Scientist: A tryptophan sits among the glutamates and leucines of a helix, with a strand alongside. That is the site on our target, a DUF2129 domain-containing protein, and the binder is an antibody Fv.

Target: MMSIVERTQLIIYIKSPKHERQLRKFGHIVHINRSEKWLSMYVNSDKLEWTLEQLEKLKFVTNVINSSYKSLKKDYSTTSAE

Starting design: VH: QVQLVQSGAEVKKPGSSVKVSCKASGGTFSKDKVSWVRQAPGQGLEYLGYILVSLNYINYNEKFKGRVTITADKSTSTAYMELSSLRSEDTAVYYCARGIATTSPDYNAMDVWGQGTMVTVSS VL: DVVMTQSPLSLPVTLGQPASISCRSSQSLLYSDGNNLLNWFQQRPGQSPRRLIYKASTRDSGVPDRFSGSGSGTDFTLKISRVEAEDVGVYYCMQDRYLGTTFGQGTKLEIK

Modelled complex:
């Protein structure tokens, strides 16, 4: 029986693209959008809460989105309570 | 003494949406983990999702994926939960609950609860 | 999903006697820091839930010392050494080790 390792895809917004290096230790970066200042990263789902805790400590991280919940493009306004 | 005060009871028709507010006072809202939990009459507690306000990070219960939208407004220290496409089985008391922001993960788990918001879905 | 199973679901107890509630999870709640991320909540009739225990055995502030939690991994127990009238209500265990936080079914404690 093959074990399935669950992964969570995060979209992480940062104040500057240069900060991506500091995020590599948390998971696998699959895409960096330098002009919009975000990156896409896969993390093991069982490490997600610890990872979020660490990201909370980084002042250059401004927003984190779980891309598996509704389309990011269509539902970008899910942060619209801002 | 952190307090969570929720919006008032609502009566809704099937197919509509409801948006419940949860206003925090007495603490630092921007570092809160605000969770949403519901309880149908005579039933147990059911997790809906949470928001980490500092990161605007949202986790949803897979059961409600696509129907629940959770948001927060830092300027008013208020979290919101919206449930769409309402059905009679969504009749429940909806609670917000908050973790205390500390250096310990265990302080992020539901140590302060709102008073609850009764949502009744009837035709 | 992590399934949380409580036993018993109904617990009639004589005042002053001990009470014990079991909670079993379908997966280990042990976290990498050595803590079990298992919580116990009390809900008195007509009230919001109140956290009693976190990290399986740590009593929350203001919770009487007659409440104690124990266990590790998948098996956990909440004990009340001497039940008082104010302890009537429903008790829930909850895991927050994994995504999709889950509650047990609840145990209704009644005075007989």
């Amino acid at each position: 029986m093959m074990s399935i390792v669950e992964r969570t895809q995060l979209i992480i917004y940062i104040k500057s693209p240069k900060h991506e290096r500091q995020l590599r230790k948390f998971g696998h970066i699959v895409h960096i959008n330098r002009s919009e200042k975000w990156l896409s990263m896969y993390v093991n789902s069982d490490k997600l809460e610890w990872t979020l805790e660490q990201l909370e400590k980084l002042k250059f991280v401004t927003n984190v989105i779980n891309s598996s919940y509704k389309s990011l493009k269509k539902d970008y306004s899910t942060t619209s309570a801002e | 003494q952190v307090q969570l005060v929720q919006s008032g009871a609502e009566v809704k028709k099937p197919g509509s949406s409801v948006k419940v507010s949860c206003k925090a006072s007495g603490g630092t809202f921007s570092k809160d983990k605000v969770s949403w939990v519901r309880q149908a009459p005579g039933q147990g507690l059911e997790y809906l999702g949470y928001i980490l306000v500092s990161l605007n990070y949202i986790n949803y219960n897979e059961k409600f994926k696509g129907r629940v939208t959770i948001t927060a407004d830092k300027s008013t220290s208020t979290a919101y939960m919206e449930l769409s496409s309402l059905r009679s089985e969504d009749t429940a008391v909806y609670y917000c609950a908050r973790g205390i922001a500390t250096t310990s993960p265990d302080y992020n788990a539901m140590d302060v609860w709102g008073q609850g918001t009764m949502v009744t879905v009837s035709s | 999903d992590v399934v949380m199973t409580q036993s018993p679901l109904s617990l009639p107890v004589t005042l002053g006697q001990p009470a014990s509630i079991s909670c079993r999870s379908s997966q280990s709640l042990l976290y990498s820091d050595g803590n079990n991320l298992l919580n116990w909540f009390q809900q008195r009739p007509g009230q919001s839930p109140r956290r009693l225990i976190y990290k399986a055995s740590t009593r929350d502030s203001g919770v009487p010392d007659r409440f104690s939690g124990s266990g590790s991994g998948t098996d956990f127990t909440l004990k009340i050494s001497r039940v008082e009238a104010e302890d009537v209500g429903v008790y829930y265990c909850m895991q927050d080790r994994y995504l999709g936080t889950t509650f047990g079914q609840g145990t209704k404690l009644e005075i007989k």

Colleague: The structures are computed, and each substitution's effect is inferred from a prediction of the interface, so nothing here is measured. H: and L: mark the antibody's heavy and light chains, and residues without a prefix are the target's. Numbering is sequential along each chain.

Scientist: What does H:S54R, in CDR-H2, do?

Colleague: Predicted affinity rises sharply, and this becomes the baseline. H:Ser54 rests against Glu56 and hydrogen-bonds to it. Arginine forms a salt bridge with that glutamate and hydrogen-bonds to the backbone of Leu55, Glu56, Leu58 and Val61. The helix ends here, and its free carbonyls probably suit a long, positively charged donor. The binder also shifts, taking H:Leu55 off Leu52.

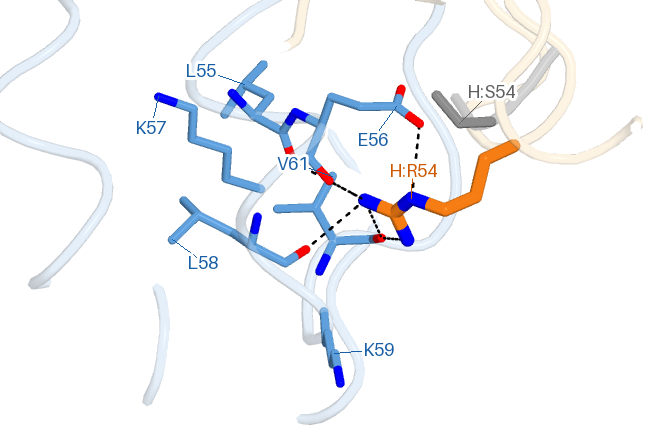
H:S54R near Leu55, Glu56, Leu58 and Val61, with the old side chain gray, the new one orange and target residues blue. Only one of the repeated predictions is pictured each time, with dashes for its possible hydrogen bonds; the text follows the consensus of the predictions, so the two can differ.

Scientist: And H:N59V, further along that loop?

Colleague: It comes out behind in the prediction. H:Asn59 only grazes Tyr69, and valine makes no lasting contact, although H:Tyr57 now reaches Leu10. These contacts do not explain the loss.

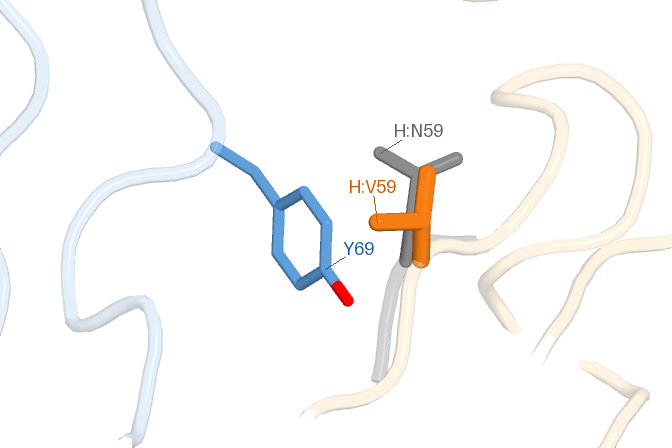
H:N59V beside Tyr69.

Scientist: How does H:L55I fare?

Colleague: It is predicted to bind far worse. H:Leu55 nestles against Leu55, Glu56, Val61 and Val64, between helix and strand, while its backbone hydrogen-bonds to that of Val64. With isoleucine, the antibody cannot be placed reliably. Branching next to the backbone may spoil that close fit.

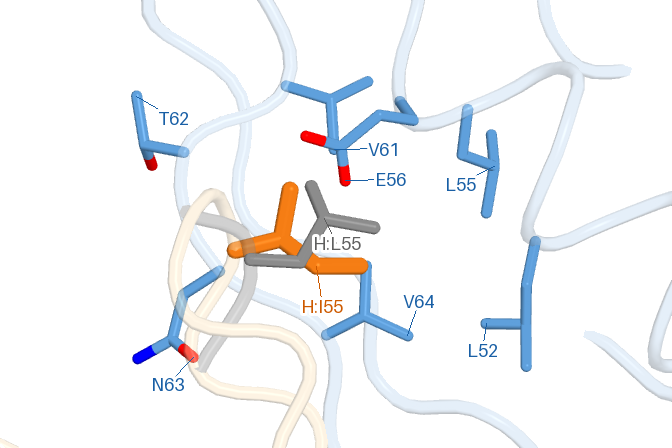
H:L55I laid onto the baseline's pose, near Leu55, Glu56, Val61 and Val64.

Scientist: What about H:L52V?

Colleague: Predicted affinity falls. H:Leu52, also in CDR-H2, lies against the target's Leu52, and the shorter valine apparently cannot reach it. H:Lys33 gains a salt bridge to Glu49, while the backbone of L:Leu99 loses its hydrogen bond to that residue.

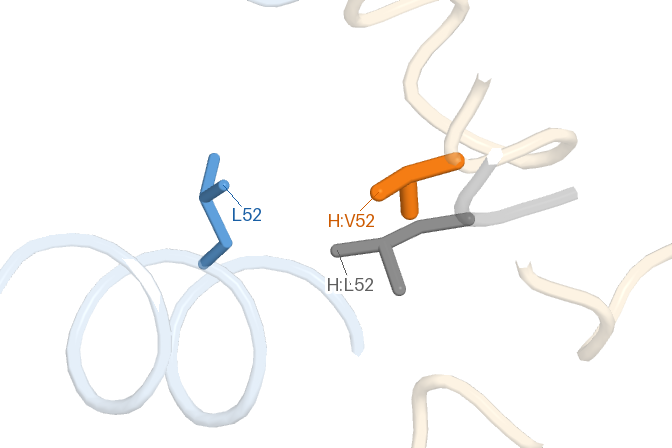
H:L52V beside the target's Leu52.

Scientist: Suppose H:Y57N comes together with L:R97Y.

Colleague: Predicted affinity is much lower, and no dependable arrangement of the complex emerges. In the baseline, H:Tyr57 of CDR-H2 covers Leu52, Val64 and Asn66 and hydrogen-bonds to Asn66, while L:Arg97 of CDR-L3 hydrogen-bonds to the backbone of Asp46. Losing the broad ring or the arginine could each hurt, and this design cannot separate them.

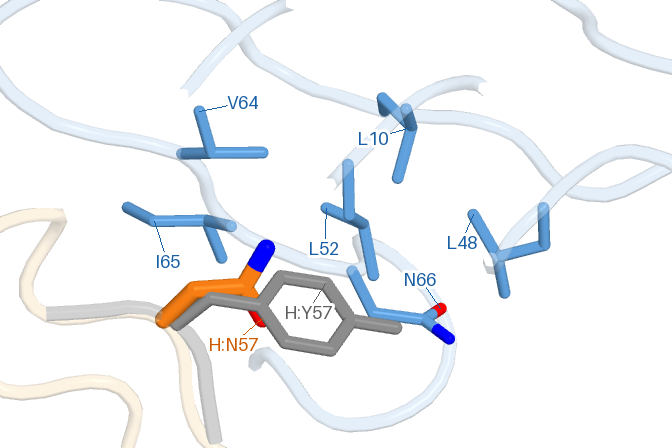
H:Y57N laid onto the baseline's pose, near Leu52, Val64 and Asn66.

Scientist: What happens with H:L55K?

Colleague: That design comes out far behind in the prediction, with no trustworthy placement on the target. Lysine would bring a charge to where leucine meets the nonpolar Leu55, Val61 and Val64. Since isoleucine also does badly, the position seems to need leucine's shape as well as its hydrophobicity.

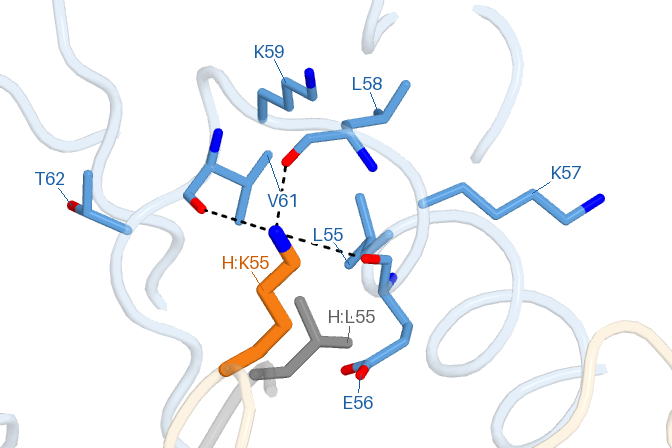
H:L55K near Leu55, Glu56 and Val61.

Scientist: And H:T102G, in CDR-H3?

Colleague: Predicted affinity is higher, so glycine joins H:Arg54 in the baseline. Threonine only brushes Glu53 and Glu56, and glycine is just as lightly in touch with those and Lys57. The binder shifts, and L:Leu99 loses its backbone hydrogen bond to Glu49. The contacts offer no clear reason for the gain, though a smaller, more flexible residue may let the loop settle.

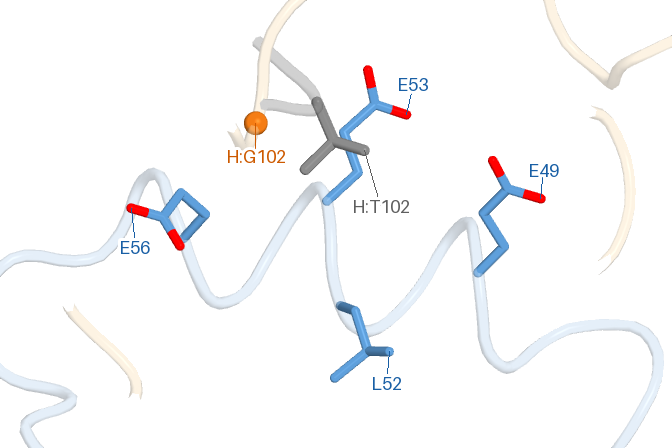
H:T102G near Glu53 and Glu56.

Scientist: What does H:Y57L do?

Colleague: Predicted affinity falls steeply. In this baseline the tyrosine spans Leu52, Val64 and Asn66, whereas leucine leaves the antibody's position uncertain. Hydrophobicity alone seems insufficient, perhaps because it takes a broad ring to cover both helix and strand.

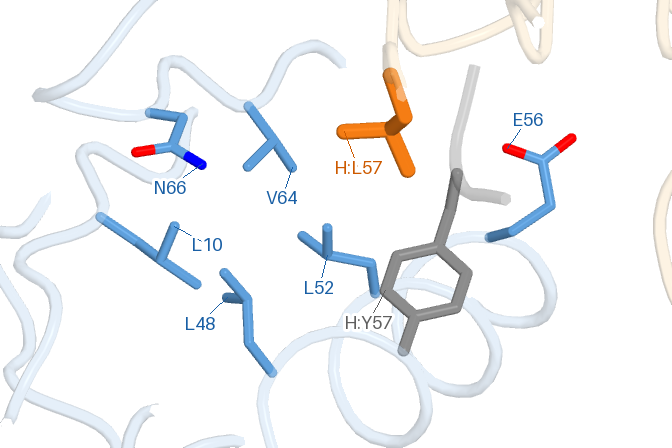
H:Y57L near Leu52, Val64 and Asn66.

Scientist: How about H:Y57T with L:Y31F?

Colleague: The pair is predicted to bind much worse. Threonine keeps only the contact with Leu52. In CDR-L1, L:Tyr31 lies against Trp50 and Glu53 and hydrogen-bonds to Glu53; phenylalanine, lacking the hydroxyl, meets Lys47 and Trp50.

The binder moves, gaining salt bridges from H:Lys33 to Glu49 and Glu53 and a hydrogen bond from H:Tyr50 to Glu49. But H:Arg54 loses its salt bridge, and H:Leu55 loses its contact with Leu55 and its backbone bond to Val64. The new polar contacts apparently cannot make up for a loosened CDR-H2.

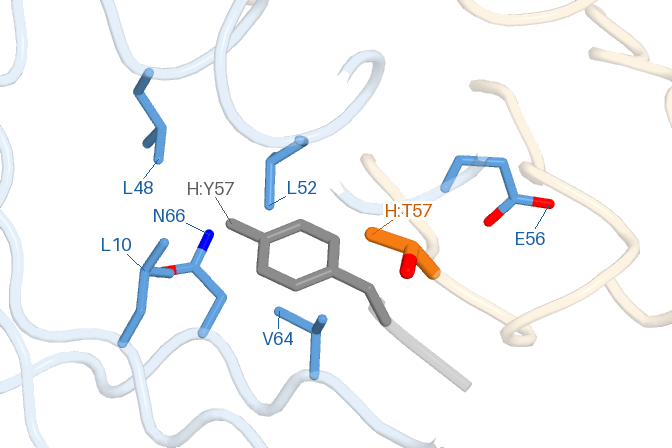
H:Y57T near Leu52, Val64 and Asn66.

Scientist: And L:Y31S by itself?

Colleague: Predicted affinity is lower. Serine has a hydroxyl, but holds neither Trp50 nor Glu53. The tyrosine ring probably supplies both a packing surface and the reach for the hydrogen bond.

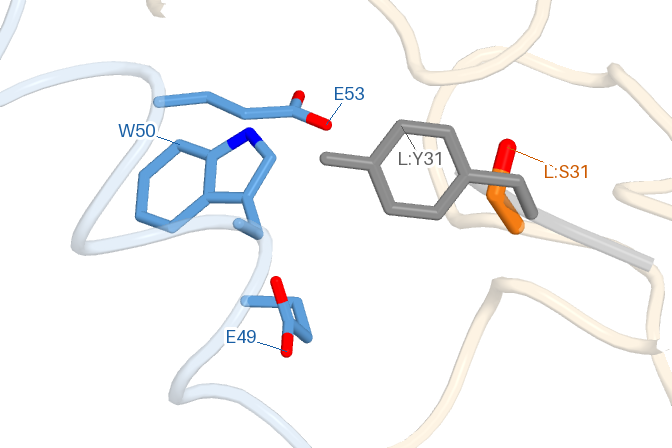
L:Y31S near Glu49, Trp50 and Glu53.

Scientist: What comes of L:L99R, in CDR-L3?

Colleague: Predicted affinity is about unchanged, and the baseline keeps leucine. L:Leu99 sits against Leu48, Glu49 and Leu52, whereas arginine only skims Leu48 and Glu49. The binder shifts, and L:Tyr31 lets go of Glu53. Those contacts seem dispensable in the shifted arrangement.

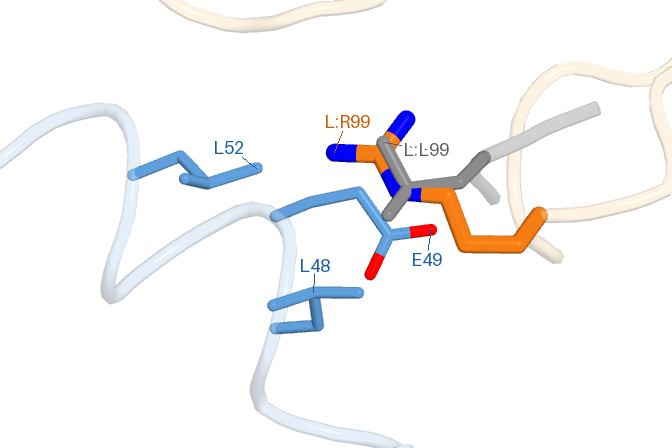
L:L99R near Leu48, Glu49 and Leu52.

Scientist: Where does H:Y57F with H:G102P land?

Colleague: It comes out behind in the prediction. Phenylalanine keeps the tyrosine's packing and adds Ile65, and proline presses on Glu53. L:Tyr31 gains a hydrogen bond to the Trp50 backbone, while L:Leu99 leaves Leu52. The cost could lie in the missing hydroxyl or a stiffer CDR-H3, but neither substitution is tested alone.

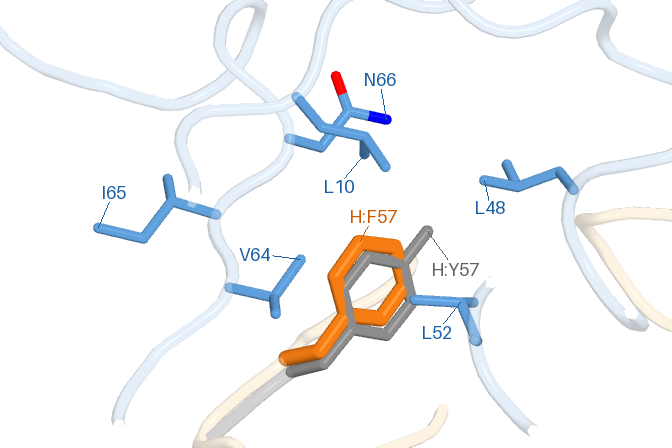
H:Y57F near Leu52, Val64, Ile65 and Asn66.

Scientist: What about H:D106F with L:T101Y?

Colleague: This design is predicted to bind better, and both substitutions enter the baseline. Neither old residue has a stable contact with the target. Now H:Phe106 in CDR-H3 lies against Trp50, and L:Tyr101 in CDR-L3 rests on Glu49 and hydrogen-bonds to it. H:Tyr50 engages Glu49 in the same way, and H:Lys33 adds a salt bridge there. Meanwhile L:Tyr31 loses Glu53, and L:Leu99 loses Leu52. Removing an aspartate near an acidic helix may also help, but the credit belongs to the pair.

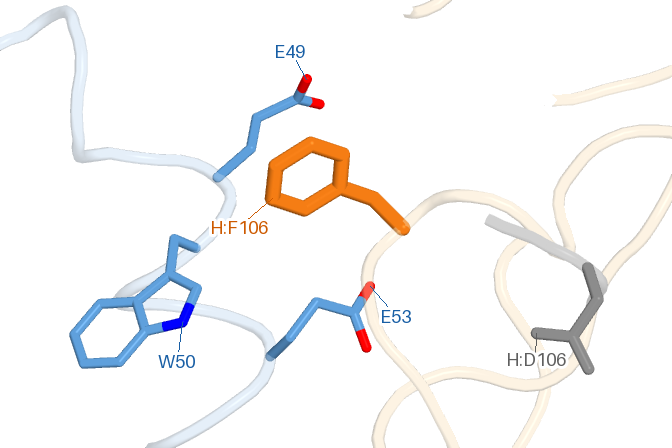
H:D106F near Glu49, Trp50 and Glu53, with the old binder laid onto the new pose.

Scientist: How does H:A101F compare?

Colleague: It comes out roughly level in the prediction, so alanine stays. H:Ala101, in CDR-H3, contacts Glu56, and phenylalanine extends this to Leu52 and Glu53. However, H:Leu55 comes away from Val61, which may offset the added packing.

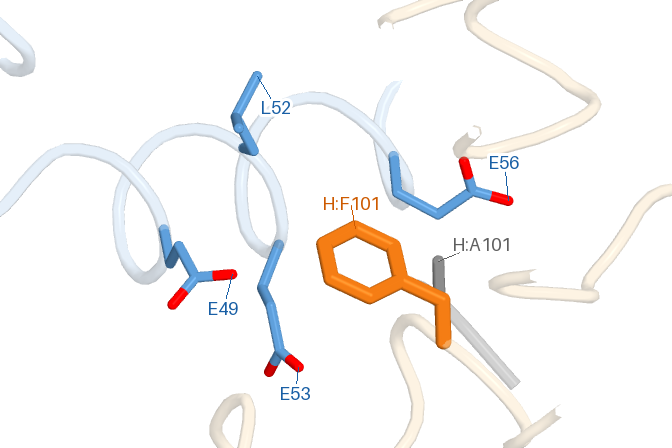
H:A101F near Leu52, Glu53 and Glu56.

Scientist: And L:R97Q with L:Y101D?

Colleague: Predicted affinity falls. In this baseline L:Arg97 forms a salt bridge with Asp46, and L:Tyr101 holds Glu49. Neither replacement stays in contact, and L:Leu99 also loses Glu49. Removing a positive charge and adding a negative one probably suits this acidic patch poorly, though each substitution's share is unknown.

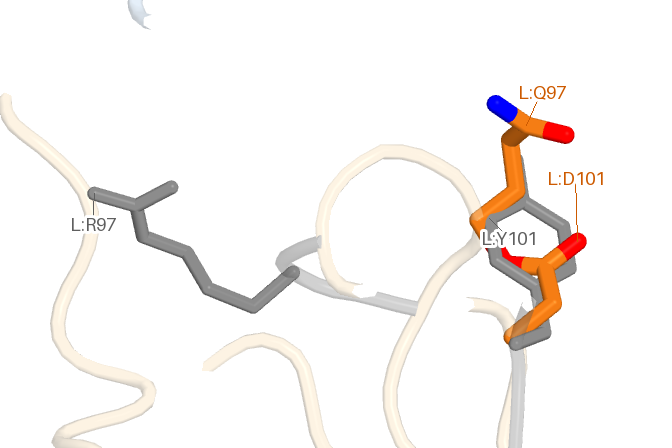
L:R97Q and L:Y101D, with the old binder laid onto the new pose and no target residue close enough to draw.

Scientist: What does H:Y57L do alongside H:F106R?

Colleague: Predicted affinity is far lower, and the complex has no reliable arrangement. The design gives up the ring against Trp50 and the tyrosine that covers Leu52, Val64, Ile65 and Asn66 and hydrogen-bonds to Asn66. H:Y57L alone is very damaging in an earlier baseline, so this says little about the arginine.

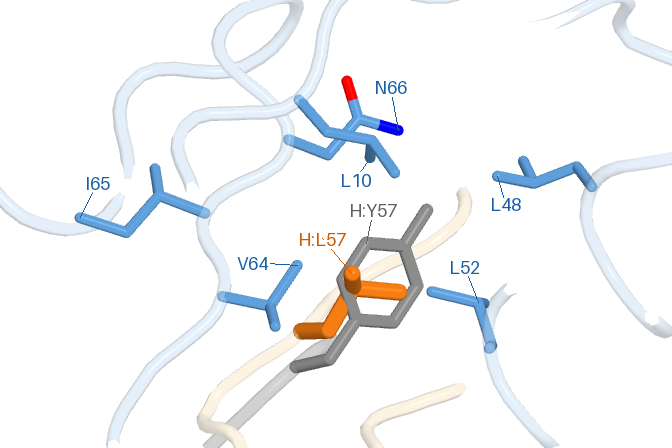
H:Y57L near Leu52, Val64, Ile65 and Asn66.

Scientist: Which design is best overall?

Colleague: The one carrying H:S54R, H:T102G, H:D106F and L:T101Y. It is predicted to bind far better than the start, and its interface is modelled with confidence.

Its sequence: VH: QVQLVQSGAEVKKPGSSVKVSCKASGGTFSKDKVSWVRQAPGQGLEYLGYILVRLNYINYNEKFKGRVTITADKSTSTAYMELSSLRSEDTAVYYCARGIAGTSPFYNAMDVWGQGTMVTVSS VL: DVVMTQSPLSLPVTLGQPASISCRSSQSLLYSDGNNLLNWFQQRPGQSPRRLIYKASTRDSGVPDRFSGSGSGTDFTLKISRVEAEDVGVYYCMQDRYLGYTFGQGTKLEIK

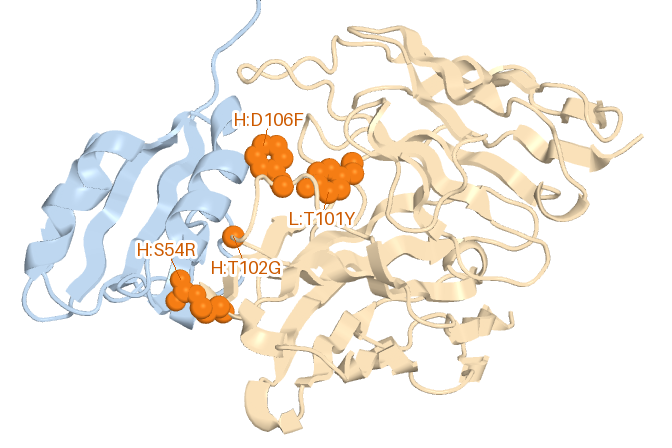
The whole final complex, with the target pale blue, the binder pale orange and side chains that differ from the start as orange spheres.

Scientist: So what does this target want from a binder?

Colleague: The predictions favor a grip built on CDR-H2. That means arginine at H:54 for Glu56 and the backbone at the helix end, leucine at H:55 between helix and strand, tyrosine at H:57 across Leu52, Val64 and Asn66, and leucine at H:52 to reach Leu52.

Around that core, they favor positive charges and hydrogen-bond donors facing the acidic residues: L:Arg97 at Asp46, and H:Lys33, H:Tyr50 and L:Tyr101 at Glu49. H:Phe106 against Trp50 is favored jointly with L:Tyr101. Glycine is preferred to threonine at H:102, and tyrosine to serine at L:31, while L:99 tolerates arginine and H:101 phenylalanine without gain.

They argue against isoleucine or lysine at H:55, losing the ring at H:57, valine at H:52 or H:59, and probably added negative charge near Asp46 and Glu49.